Substitutions in a nanobody directed at a plasmid stabilization protein

The target is a plasmid stabilization protein from Pseudomonadota: MRLLRIHAAAAEEAAEAAAWYEKERPGLGADFEHAVDAALDLLEQEVVPLTSMPGVAGARGVKRLMLRRFPYAVIVRERDTEIFVIAFAH

The starting nanobody, numbered sequentially along its chain, is: QVQLQESGGGLVQPGGSLRLSCAASGRAFSLSRMGWFRQAPGKGREFVASISVDGSSTDYTDSVKGRFTISRDNAKNTMYLQMNNLKPEDTATYYCARGYGNVATRSAEEYHHWGQGTQVTVSS

The predicted pose of the binder on its target:
Amino acid sequence: MRLLRIHAAAAEEAAEAAAWYEKERPGLGADFEHAVDAALDLLEQEVVPLTSMPGVAGARGVKRLMLRRFPYAVIVRERDTEIFVIAFAH
Amino acid sequence: QVQLQESGGGLVQPGGSLRLSCAASGRAFSLSRMGWFRQAPGKGREFVASISVDGSSTDYTDSVKGRFTISRDNAKNTMYLQMNNLKPEDTATYYCARGYGNVATRSAEEYHHWGQGTQVTVSS
Repeated sequence: MRLLRIHAAAAEEAAEAAAWYEKERPGLGADFEHAVDAALDLLEQEVVPLTSMPGVAGARGVKRLMLRRFPYAVIVRERDTEIFVIAFAH
Repeated sequence: QVQLQESGGGLVQPGGSLRLSCAASGRAFSLSRMGWFRQAPGKGREFVASISVDGSSTDYTDSVKGRFTISRDNAKNTMYLQMNNLKPEDTATYYCARGYGNVATRSAEEYHHWGQGTQVTVSS
């Protein structure tokens, strides 16, 4: 397992996305949070290979993991003992 | 499923202080706005305080400004309400609440999960 940390801006993005989905349909915000939670579990457990971002971000070691069901990526910077979630990108 | 548990309530004399805590299960706490509401006997539930996801934005009902402080520790999945200079009018059951979204809000409908409540009684 790795120490998982979430930047404030990323947490805000996820919170706003969940709110947006809940307004679209009651219960959909919870579904989004479950998808986020599942992705964060995979990142913490080191059980899935991550895809490098294209371009300069990828060259700087920024990687992504797509959420299930939702068109969002979890954007991370990966270290040996830590993983930083820096964005939830649409 | 996110579960919320309040603690720290009790009986206190006017002018006294209490600190309420709200512990949340799971990571969803650090991704949510949080708030405190209260309900006195014979009254509806009223907004007390709210705090944004990262704690940078707070809001308070007028009757508690300057006396109550909301805070959160996202590493511990815990929110707090420090209540100073307590008055008999503060007597109520206090509920923590969690809502989807970032920005602090007074609207109860923007909160989607609720705790069981903790009693605060301010009496001589």

All structures and outcomes described here are computed predictions, and none has been checked by experiment.

The first candidate changes the nanobody's leucine 31 to serine, valine 53 to threonine and tyrosine 100 to glutamine. Predicted binding is far weaker than for the starting design, which remains the parent. Leu31 and Val53 originally rest on target Ala11, with Leu31 also reaching Ala14, while Tyr100 covers target Ala18, Ala19, Glu22, Gly29, Ala30 and Glu33. No reliable pose emerges, plausibly because smaller, more polar groups suit this alanine-rich surface poorly.

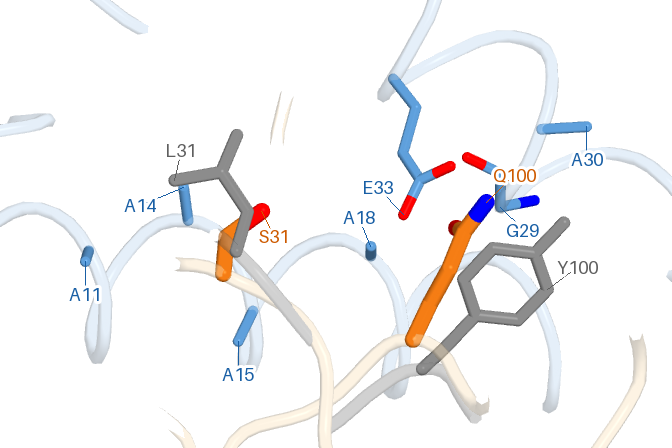
Tyrosine 100 to glutamine and leucine 31 to serine, overlaid on the parent's pose near target Ala11, Ala14 and Ala18, with old side chains gray, new ones orange and target residues blue. In every panel, a dashed line is a polar contact in that particular model; the text goes by what most predictions agree on, which may be fewer bonds.

The next candidate combines leucine 31 to glycine, aspartate 54 to glycine and arginine 98 to serine, and falls far behind in the prediction. It cannot be placed with confidence. The substitutions remove side chains that pack on target Ala11, Ala14 and Ala8, along with a salt bridge to target Glu33, and these losses cannot be weighed separately.

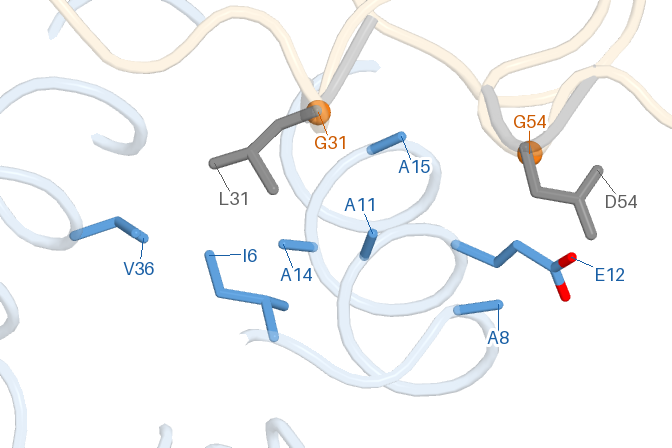
Leucine 31 to glycine and aspartate 54 to glycine, overlaid on the parent's pose near target Ala8, Ala11 and Ala14.

Changing arginine 27 to phenylalanine and serine 32 to histidine is predicted to weaken binding greatly, and leaves the pose uncertain. In the parent, Ser32 has no stable contact, whereas Arg27 in CDR1 pairs with target Asp37, Asp41 and Glu44. A phenyl ring cannot complement this acidic helix face, a likely cost, although the histidine may also contribute.

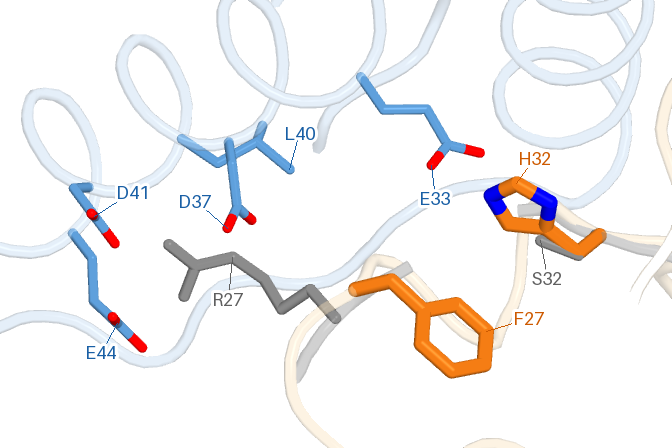
Arginine 27 to phenylalanine and serine 32 to histidine, overlaid on the parent's pose near target Glu33, Asp37 and Asp41.

With arginine 98 to lysine and asparagine 102 to tyrosine, both in CDR3, the candidate is superior by the score and becomes the parent. Lys98 preserves the salt bridge to target Glu33. Where Asn102 lies against target Glu12 and Glu16, Tyr102 packs on Ala11, Glu12 and Ala15 and hydrogen-bonds through its backbone to Glu16. Binder Leu31 also gains target Val36. Either substitution could account for the advantage.

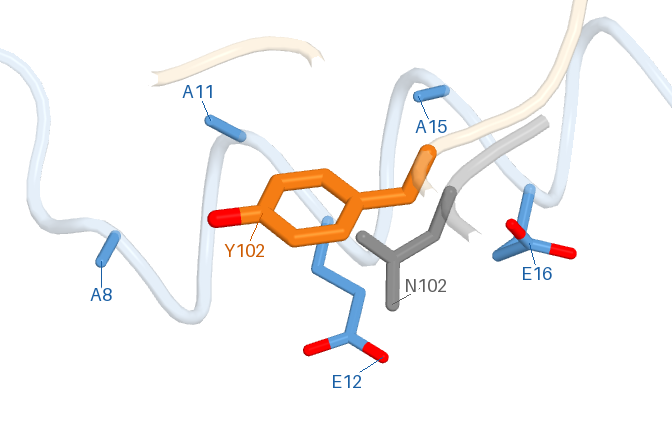
Asparagine 102 to tyrosine, shown with target Ala11, Glu12, Ala15 and Glu16.

Leucine 31 to isoleucine together with tyrosine 100 to valine gives much weaker predicted binding and no dependable pose. Isoleucine retains the size and hydrophobicity of the leucine lying on target Ala14 and Val36. Valine is much shorter than the tyrosine spanning two target helices, making it the likelier cause.

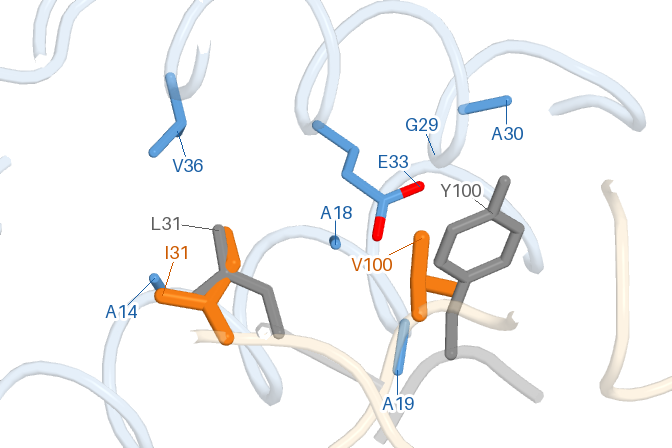
Tyrosine 100 to valine and leucine 31 to isoleucine, shown with target Ala14, Ala18, Glu33 and Val36.

Pairing glycine 26 to threonine with leucine 31 to isoleucine is predicted to strengthen binding, and both are carried forward. Thr26 forms a hydrogen bond to target Asp37, where glycine has no lasting contact. Ile31 keeps target Ala14 and Val36 and adds Ala11. The share of each is unknown, but isoleucine is evidently tolerated on this nonpolar patch.

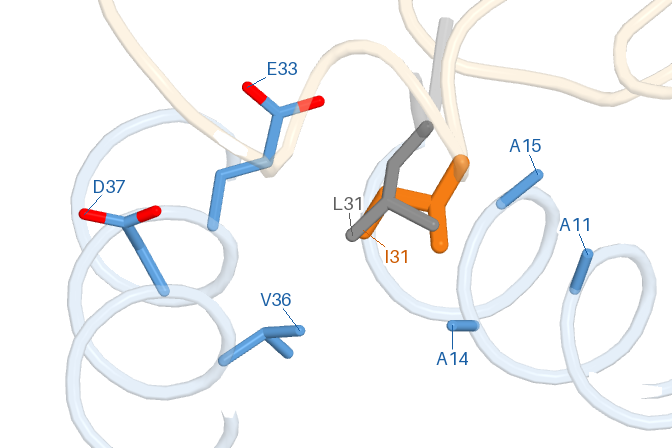
Leucine 31 to isoleucine, shown with target Ala11, Ala14 and Val36.

Serine 30 to arginine, made alone, comes out ahead in the prediction and joins the parent. The serine only grazes target Ile6 and Ala11. Arginine packs on Ile6, in a strand, and reaches helical Glu44 with a salt bridge, while binder Arg27 recovers bridges to target Asp37 and Asp41. A long aliphatic stem with a positive tip seems well matched to a hydrophobic residue beside an acidic one.

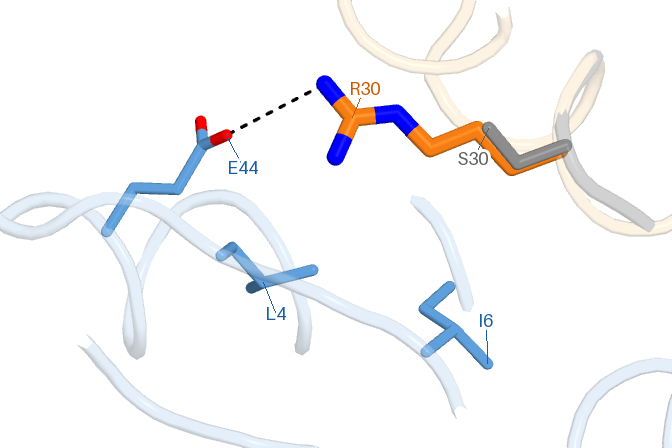
Serine 30 to arginine, shown with target Leu4, Ile6 and Glu44.

Tyrosine 100 to valine, now on its own, is far inferior by the score. Valine holds target Ala18 and Ala19 but gives up Glu22, Gly29, Ala30 and Glu33, including a hydrogen bond to the Ala30 backbone. Binder Gly101 also loses its backbone hydrogen bond to target Ala15. In this parent, the short side chain apparently cannot bridge the two helices.

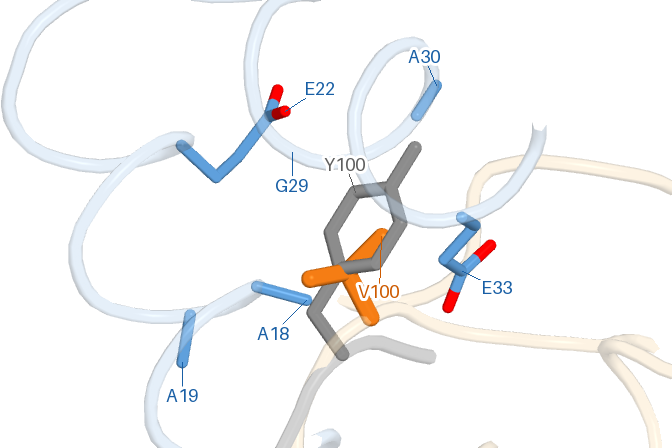
Tyrosine 100 to valine, shown with target Ala18, Ala19, Glu22 and Glu33.

Predicted binding is weaker with alanine 28 to arginine. The alanine packs on target Glu33, whereas the arginine lies on Asp37 and pairs with Asp41 and Glu44. Binder Arg30 also gains acidic partners, but Arg27 loses its bonds to target Asp37 and its packing on Leu40. The added arginine appears to compete for a patch that is already occupied.

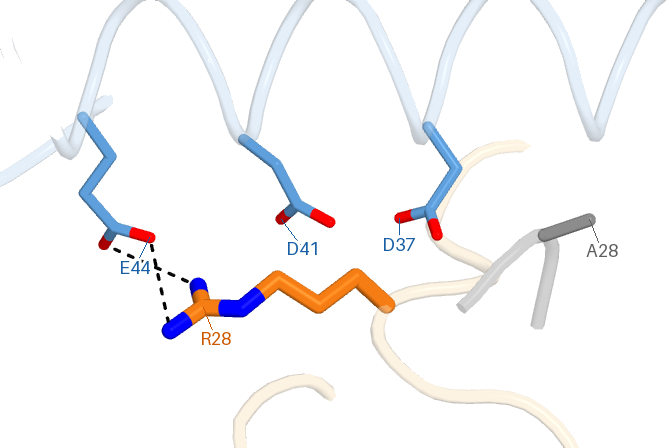
Alanine 28 to arginine near target Asp37, Asp41 and Glu44, with the parent overlaid on the new pose.

A candidate carrying threonine 26 to glycine, alanine 28 to proline and lysine 98 to arginine is predicted to weaken binding sharply. Its placement is unresolved. Gly26 and Arg98 are both accommodated in the starting design, so suspicion falls on proline, which replaces a contact with target Glu33 and may distort the backbone beside binder Arg27.

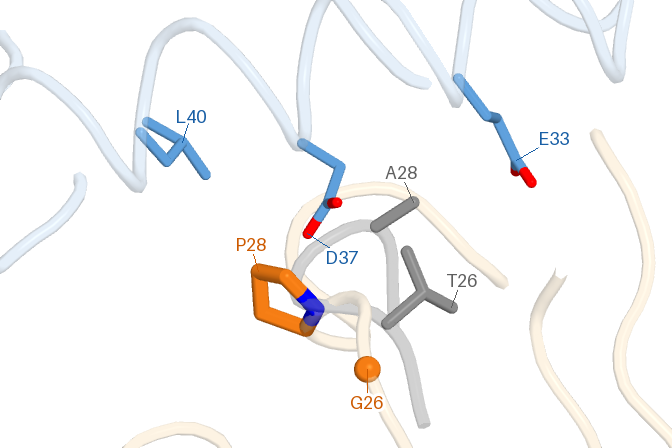
Alanine 28 to proline and threonine 26 to glycine, overlaid on the parent's pose near target Glu33, Asp37 and Leu40.

Alanine 28 to lysine with tyrosine 100 to histidine comes out far behind in the prediction. His100 covers the same target residues as tyrosine, exchanging the hydrogen bond to Ala30 for one to Glu33. Lys28 pairs with target Asp41, and binder Arg27 again loses its hold on target Asp37 and Leu40. This repetition suggests that a positive charge at position 28 is disruptive, though the histidine may share the cost.

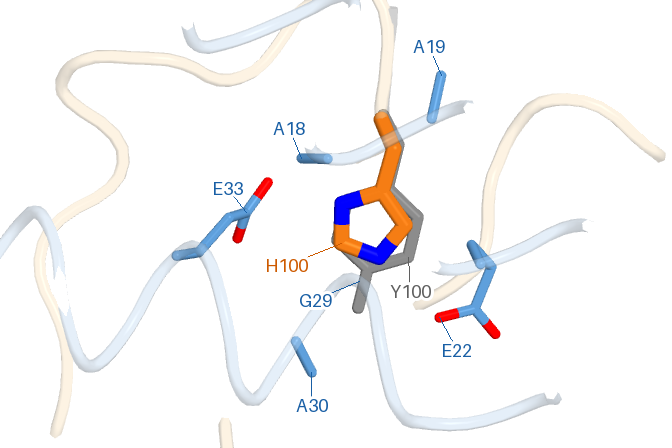
Tyrosine 100 to histidine, shown with target Ala18, Glu22, Ala30 and Glu33.

Reverting tyrosine 102 to asparagine leaves predicted binding essentially unchanged, and the parent is retained. Both residues pack on target Glu12. The backbone hydrogen bond to target Glu16 disappears, while binder Ile31 and Val53 regain target Ala11. The ring therefore seems dispensable, hinting that Lys98 may matter more in their earlier joint gain.

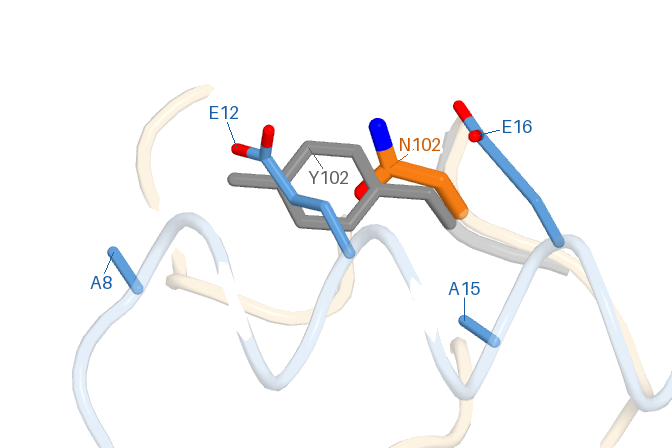
Tyrosine 102 to asparagine, shown with target Glu12, Ala15 and Glu16.

The combination of arginine 27 to glutamine, isoleucine 31 to valine and glycine 101 to threonine is greatly inferior by the score, and yields no trustworthy pose. Glutamine cannot form the salt bridges to target Asp37, Asp41 and Glu44, and valine offers less to Ala14 and Val36. Threonine may also crowd the close backbone approach to target Ala15. Any of these could be responsible.

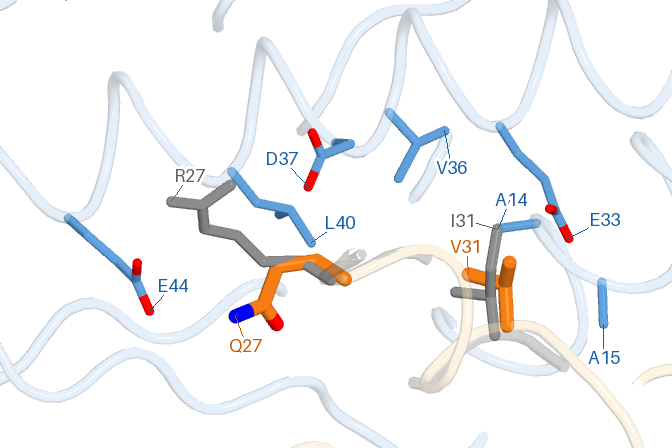
Arginine 27 to glutamine and isoleucine 31 to valine, overlaid on the parent's pose near target Ala14, Val36, Asp37 and Glu44.

Valine 53 to alanine, in CDR2, is predicted to weaken binding. The valine only brushes target Ala11 and Ala15, yet shortening it removes both that contact and the backbone hydrogen bond between binder Gly101 and target Ala15. Its bulk may help to position the neighboring CDR3 loop.

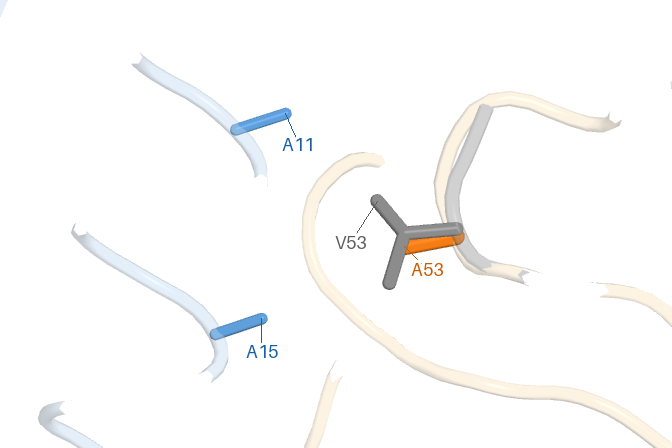
Valine 53 to alanine, shown with target Ala11 and Ala15.

For arginine 30 to asparagine with tyrosine 100 to lysine, predicted binding is much weaker. Asn30 stays on target Ile6 but forfeits the salt bridge to Glu44, and binder Arg27 loses its bridge to target Asp37. Lys100 reaches the same residues as tyrosine without the hydrogen bond to target Ala30. Similar coverage is apparently insufficient when these polar interactions are missing.

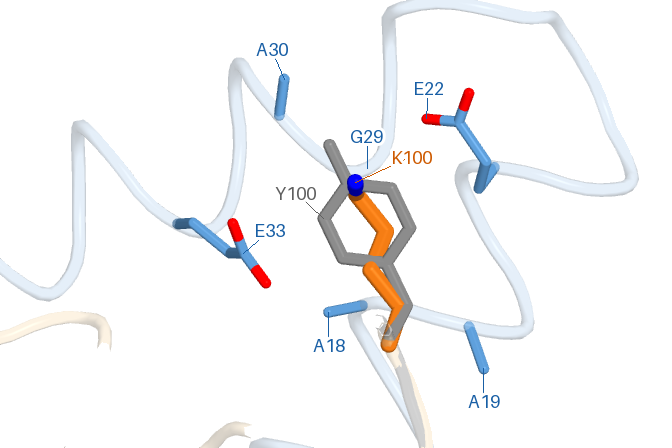
Tyrosine 100 to lysine, shown with target Ala18, Glu22, Ala30 and Glu33.

Glycine 99 to glutamine, tyrosine 100 to valine and tyrosine 102 to asparagine together come out ahead in the prediction, giving a new parent. Gln99 and Asn102 lightly touch target Glu33 and Ala15, respectively. Val100 now reaches target Ala18, Glu22, Gly29 and Glu33, and binder Val53 and Asp54 settle on target Ala11 and Ala8, although Gly101 loses its backbone hydrogen bond. Since valine alone is costly and asparagine alone neutral, Gln99 may reshape the loop so that valine fits. The contacts do not fully explain the gain.

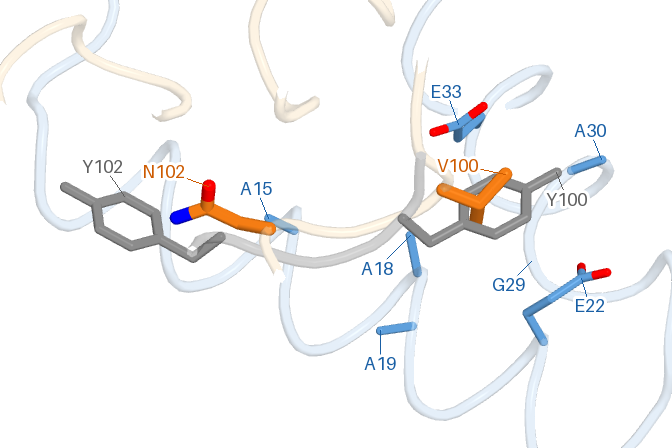
Tyrosine 100 to valine and tyrosine 102 to asparagine, shown with target Ala15, Ala18, Glu22 and Glu33.

Against this parent, threonine 26 to glycine, arginine 30 to isoleucine and valine 100 to phenylalanine give a candidate that is inferior by the score. Position 26 skims target Asp37 either way. Phe100 adds target Ala30 and Ile30 adds Leu40, but the salt bridge to Glu44 is lost, as are those from binder Arg27 to target Asp37 and Asp41. The extra packing seemingly fails to offset the lost charge pairs.

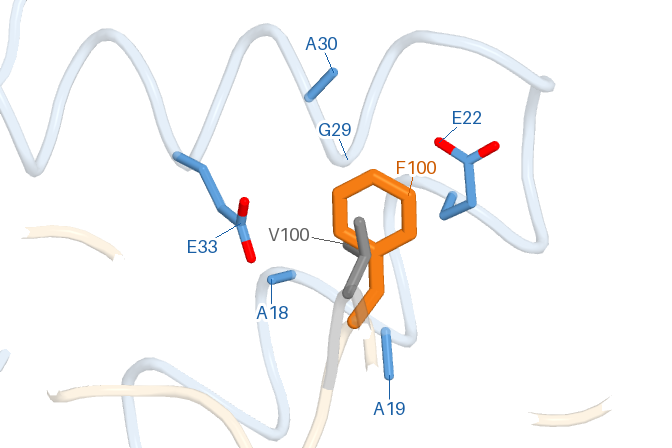
Valine 100 to phenylalanine, shown with target Ala18, Glu22, Ala30 and Glu33.

Arginine 30 to methionine with lysine 98 to arginine falls behind in the prediction. Arg98 maintains the salt bridge to target Glu33. Met30 preserves the packing on target Ile6 but cannot pair with Glu44, and binder Arg27 again loses its bridge to target Asp37. The missing charge at position 30 is a plausible cause, although the change at 98 is not separated from it.

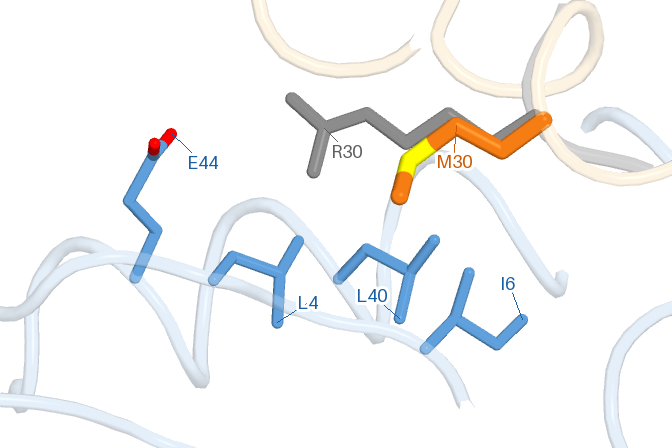
Arginine 30 to methionine, shown with target Ile6, Leu40 and Glu44.

The best design overall is thus the parent that introduces Gln99. It differs from the start by Thr26, Arg30, Ile31, Lys98, Gln99 and Val100, has a confidently modelled interface and is predicted to bind far more strongly. Its sequence is: QVQLQESGGGLVQPGGSLRLSCAASTRAFRISRMGWFRQAPGKGREFVASISVDGSSTDYTDSVKGRFTISRDNAKNTMYLQMNNLKPEDTATYYCAKQVGNVATRSAEEYHHWGQGTQVTVSS

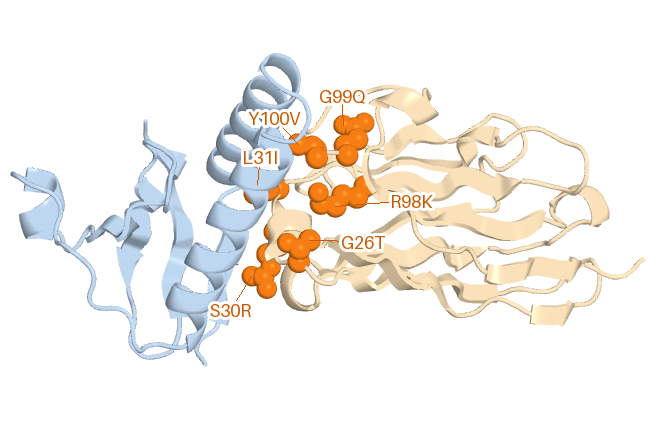
The final complex, with the target pale blue, the binder pale orange and side chains that differ from the start as orange spheres.

For this target, the predictions favor positive charges placed individually along the acidic helix: binder Arg27 at target Asp37 and Asp41, Arg30 across Ile6 to Glu44, and Lys98 at Glu33, where binder Ser32 adds a hydrogen bond. The alanine-rich surface is best met by hydrophobic side chains, with binder Ile31 on target Ala14 and Val36, and Val53 on Ala11. Position 100 must span the helices from target Ala18 to Glu33, using tyrosine, or valine when accompanied by Gln99 and Asn102. Position 28 is best left as alanine. The predictions disfavor a further positive charge there and shortening of position 53, and every candidate that neutralizes Arg27 or Arg30, or shrinks position 31, comes out behind, though always in combination with other substitutions.